# Shaping a minibinder against DinB

A histidine, one of several clustered along a single helix, marks the surface of our target, the bacterial damage-inducible protein DinB. Nothing here has been made or tested: all structures and binding effects are predictions.

Target sequence: MAMLYSHPSRMAAYNTWANARLYDAATALTDFERKRDVKAYFTSLHGTLNHLLTADRIWLKRLTGEGEAPAKLDTVLFEQFSDLREAREVEDKRLMDYAATVKPEQLDDILEYVNTRGEAKALPLGVVLTHVFNHQTHHRGQATHILRQLGVAEPPSLDLLYFALPTA

Starting minibinder, 80 residues: HNNYDSDEDIEELREDLAEKFLKKMVEKLKKKGLSEGSEEFAELMMYYSSLFSQFFDEWVANGVGDPEEFLQELIDFVNQ

Every mutation is in the binder. Each variant is built on the baseline, the best design so far, and compared with it. The first baseline is the starting design, which cannot be placed reliably on DinB.

## Ser53→Tyr

Q: What does a large aromatic ring do in place of Ser53 on helix 2?

A: It is predicted to weaken binding. Neither design has a dependable placement, so no particular contact can be blamed.

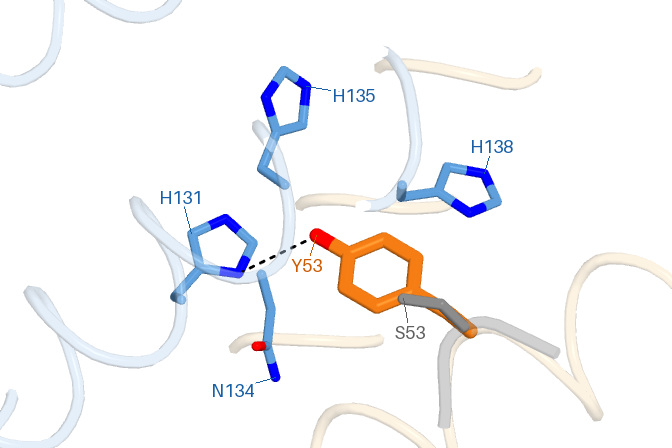
Ser53→Tyr, with the old side chain in gray, the new in orange, and target His131, Asn134, His135 and His138 in blue. The close-ups each come from a single predicted structure, whose polar contacts are dashed; the text counts only contacts that most of the models share.

## Tyr4→Trp/Asp7→Gln/Glu12→Leu

Q: What if loop position 4 takes a larger ring while helix 1 loses two acids?

A: The variant comes out behind in the prediction. Its position on DinB is uncertain, and the three effects cannot be separated.

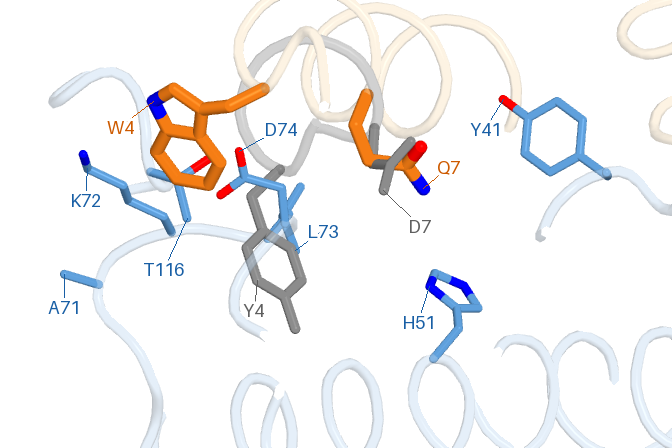
Tyr4→Trp/Asp7→Gln, old binder overlaid on the new pose, with target residues including Tyr41, His51 and Asp74.

## Asp7→Tyr/Met46→Gln/Asp57→His

Q: How do rings at positions 7 and 57 fare alongside a polar glutamine at 46?

A: This is expected to be a weaker binder. Each of the two helices loses an acid, and helix 2 also loses a hydrophobic side chain, but no trustworthy pose shows which matters.

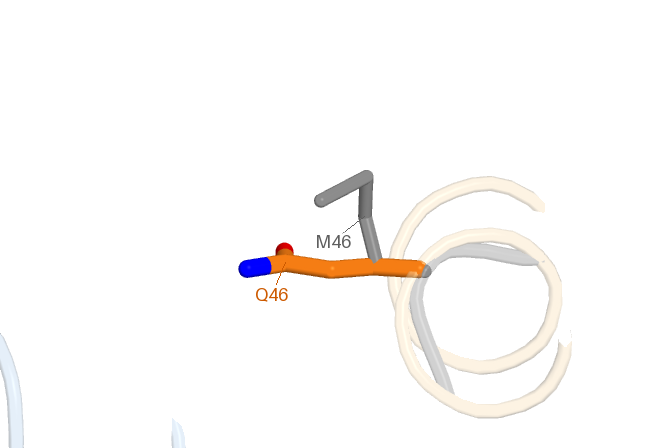
Met46→Gln, old binder overlaid on the new pose, with no target residue near enough to draw.

## Asp7→Phe/Ser53→Ala/Asp57→Thr

Q: What about phenylalanine on helix 1, with alanine and threonine on helix 2?

A: Together they are predicted to diminish binding. The surface becomes less polar, though the docking is too uncertain to link that to the result.

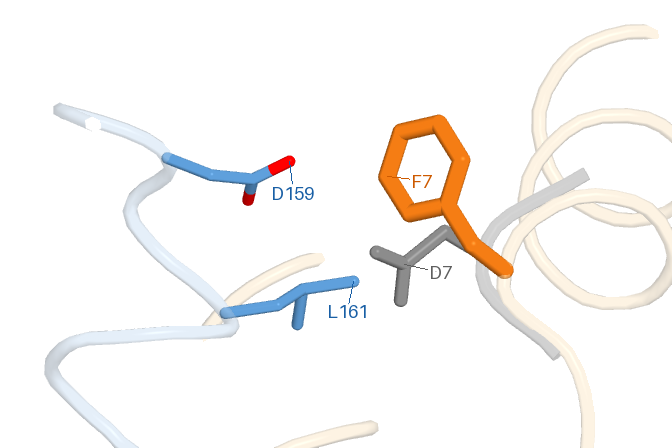
Asp7→Phe, old binder overlaid on the new pose, with target Asp159 and Leu161.

## Ser49→Pro

Q: How does helix 2 respond to proline at position 49?

A: Predicted binding weakens. Proline lacks the backbone NH that a helix uses for hydrogen bonding, so distortion is plausible, although no reliable interface supports the idea.

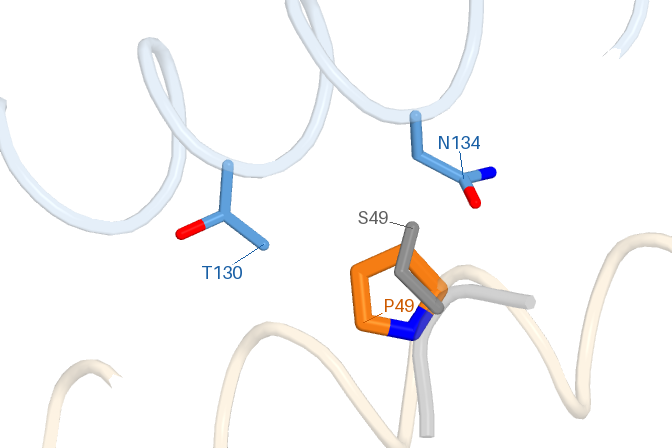
Ser49→Pro with target Thr130 and Asn134.

## Ser53→Thr

Q: What does one extra methyl group do at position 53?

A: Threonine comes out behind in the prediction. It keeps the hydroxyl, so perhaps added bulk is unwelcome, as with tyrosine; the unsettled pose leaves this a guess.

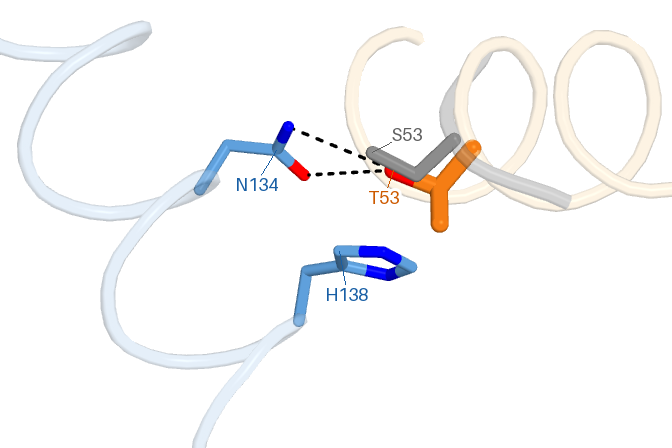
Ser53→Thr with target Asn134 and His138.

## Ile10→Met/Glu11→Leu/Asp57→Thr

Q: What if methionine and leucine enter helix 1 and threonine enters helix 2?

A: A weaker binder is expected. Two negative charges disappear, but there are no dependable contacts to explain the loss.

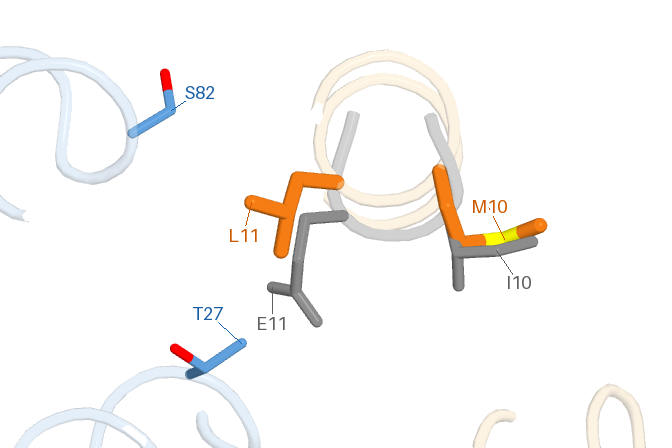
Ile10→Met/Glu11→Leu, old binder overlaid on the new pose, with target Thr27 and Ser82.

## Glu19→Arg

Q: What follows from reversing the charge at position 19 on helix 1?

A: The reversal is predicted to weaken binding. An acid may suit this spot better, though neither design docks clearly enough to show why.

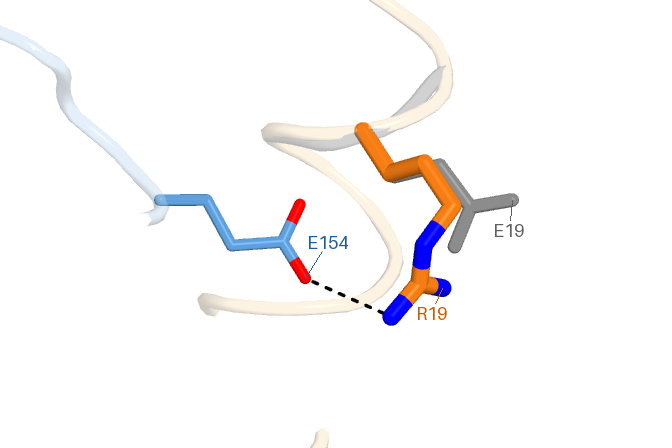
Glu19→Arg, old binder overlaid on the new pose, with target Glu154.

## Glu11→Tyr

Q: How does an aromatic ring compare with the acid at position 11?

A: Tyrosine is predicted to diminish binding. The placement remains doubtful and the cause unknown.

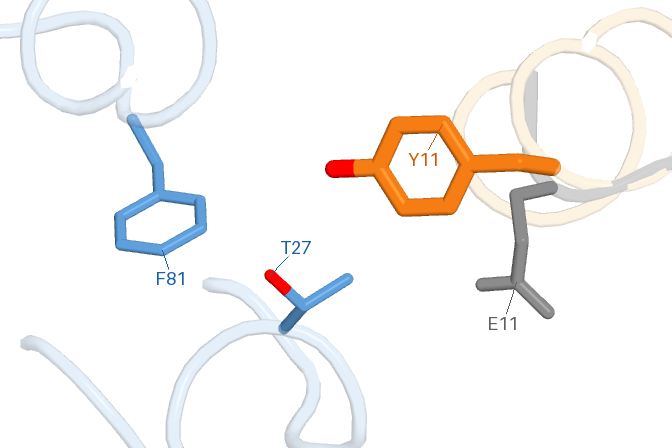
Glu11→Tyr, old binder overlaid on the new pose, with target Thr27 and Phe81.

## Glu11→Thr

Q: How does a small polar side chain fare there?

A: Threonine comes out about level in the prediction and is not kept. The charge seems dispensable in this baseline, which still lacks a settled pose.

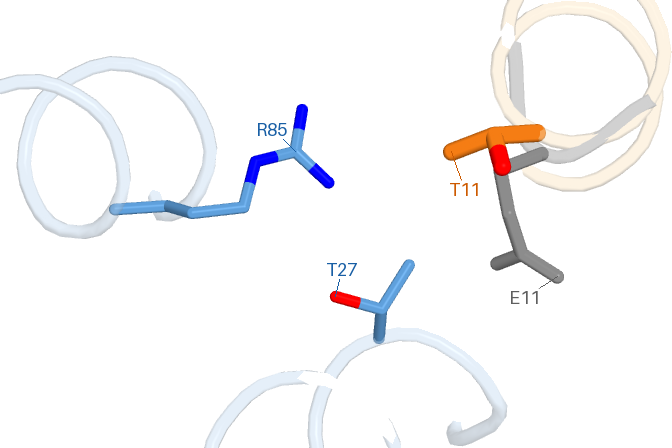
Glu11→Thr, old binder overlaid on the new pose, with target Thr27 and Arg85.

## Arg14→Lys

Q: What happens when lysine supplies the positive charge at position 14 on helix 1?

A: The variant is expected to be a weaker binder. Arginine's broad, hydrogen-bonding guanidinium may matter beyond its charge, but no firm contacts confirm this.

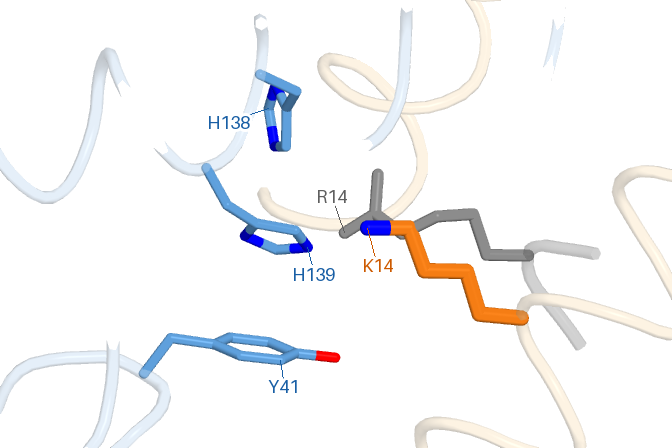
Arg14→Lys with target Tyr41, His138 and His139.

## Glu11→Asp/Glu12→Gly/Ser50→Gln

Q: What if two residues shrink on helix 1 while one grows on helix 2?

A: The combination falls behind in the prediction, leaving the starting design as the baseline. Glycine could loosen the helix, but its effect is not isolated and the pose is unresolved.

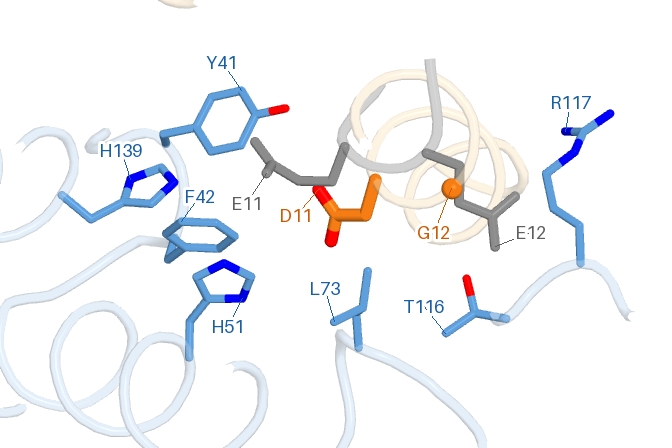
Glu11→Asp/Glu12→Gly with target residues including Tyr41, Arg117 and His139.

## Val26→Phe

Q: What does phenylalanine do in place of Val26 on helix 1?

A: It is predicted to strengthen binding greatly and joins the baseline. Where the valine design has no clear placement, the ring now rests against target Pro124, Gly126 and Val127. Proline and valine offer nonpolar surface and glycine leaves room, so the larger side chain probably fills a patch that the binder's valine cannot.

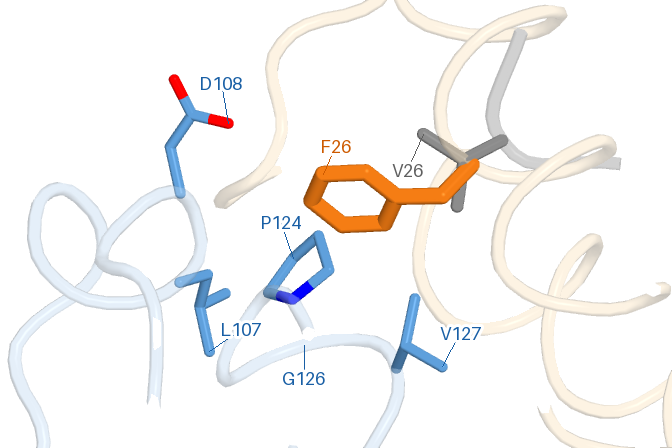
Val26→Phe with target Leu107, Asp108, Pro124, Gly126 and Val127.

## Glu39→Asp

Q: What comes of shortening the acid at position 39 on helix 2?

A: Predicted binding is essentially unchanged, and Glu39 stays. Either acid forms a salt bridge with target Arg10, suggesting that length matters little. Elsewhere, binder Met46 gains contact with target Phe133, while binder Asp16 loses its salt bridge to target Arg117.

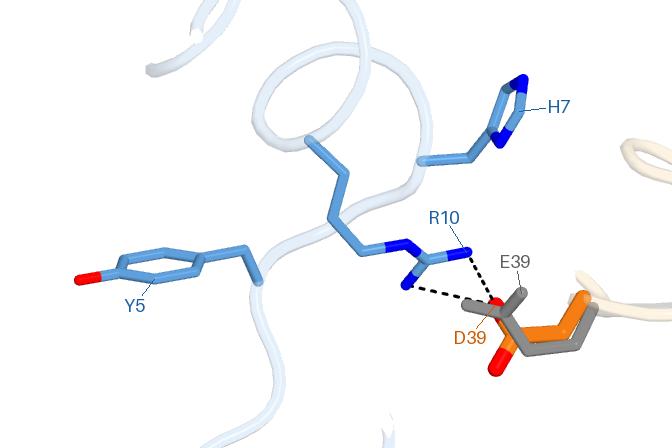
Glu39→Asp with target Tyr5, His7 and Arg10.

## Glu36→Ser

Q: How does serine compare with Glu36 in the loop between helices 1 and 2?

A: Serine comes out far ahead in the prediction and is carried forward. The glutamate sits close to target Asp108, one negative charge beside another, whereas serine hydrogen-bonds to that aspartate. Trading repulsion for attraction likely explains the gain.

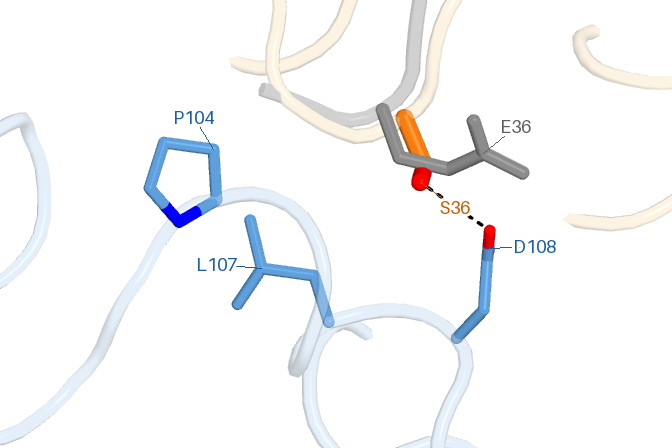
Glu36→Ser with target Pro104, Leu107 and Asp108.

## Phe26→Trp/Ser36→Thr/Ser49→Ala

Q: What do tryptophan on helix 1, threonine in the loop and alanine on helix 2 do together?

A: They are predicted to boost binding, and all three enter the baseline. Trp26 keeps the phenylalanine's contacts, reaches target Leu107 and Asp108, and hydrogen-bonds to the latter, presumably through its indole NH. Thr36 lies against target Asp108 instead of hydrogen-bonding to it. Ala49 touches target Asn134, as serine does, and adds a backbone hydrogen bond to it.

Elsewhere, binder Lys30 now leans on target Asp108, and binder Met46 on target Thr130 and Phe133, while binder Arg14 loses its packing against target His138. No single mutation can take the credit.

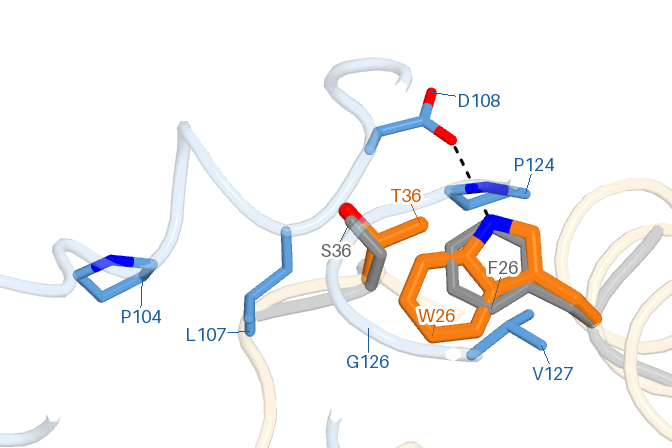
Phe26→Trp/Ser36→Thr with target Pro104, Leu107, Asp108, Pro124, Gly126 and Val127.

## Glu8→Asn

Q: What does a neutral amide do in place of Glu8 on helix 1?

A: The prediction shows about the same binding, so Glu8 stays. Asparagine removes a like-charge pairing with target Asp74, still touches that residue, and hydrogen-bonds to the backbone of target Leu73 and Asp74. However, binder Glu11 loses its hydrogen bonds to target His135 and His139, as does binder Arg14 to target His138. The gains and losses may cancel.

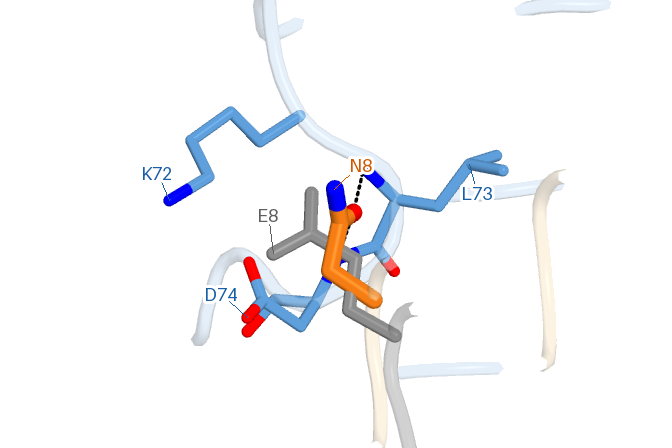
Glu8→Asn with target Lys72, Leu73 and Asp74.

## The resulting design

The best design carries Val26→Trp/Glu36→Thr/Ser49→Ala. It is expected to be a far stronger binder than the start, and its interface is modelled with confidence.

Final sequence: HNNYDSDEDIEELREDLAEKFLKKMWEKLKKKGLSTGSEEFAELMMYYASLFSQFFDEWVANGVGDPEEFLQELIDFVNQ

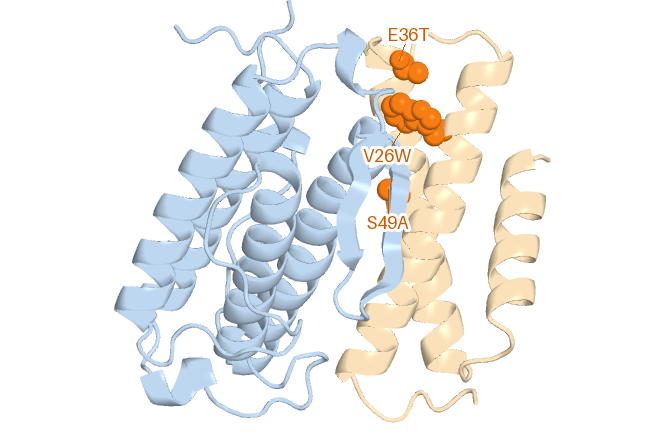
The whole final complex, with the target in pale blue, the binder in pale orange, and side chains that differ from the start as orange spheres.

## What DinB wants from a binder

The predictions most clearly favor a large aromatic at binder position 26, covering target Pro124, Gly126 and Val127, and a small, neutral hydroxyl side chain at 36, beside target Asp108. Nonpolar binder residues Leu22, Met45, Met46 and Ala49 extend the modelled interface along the target helix from Thr130 to Asn134.

The target's histidine cluster takes polar partners. Binder Glu11 hydrogen-bonds to target Tyr41, His135 and His139, binder Arg14 and Asp57 to target His138, and binder Ser53 to nearby target Asn134. Binder acids at 12, 16 and 19 pair with target Arg117 or Lys121, and either acid at 39 pairs with target Arg10. These contacts may explain several early losses, though only by hindsight.

The predictions argue against an acid at binder position 36, proline at 49, tyrosine or threonine at 53, tyrosine at 11, lysine at 14 and arginine at 19. They also favor judging the interface as a whole, since easing a charge conflict at position 8 comes with lost hydrogen bonds elsewhere and no net predicted gain.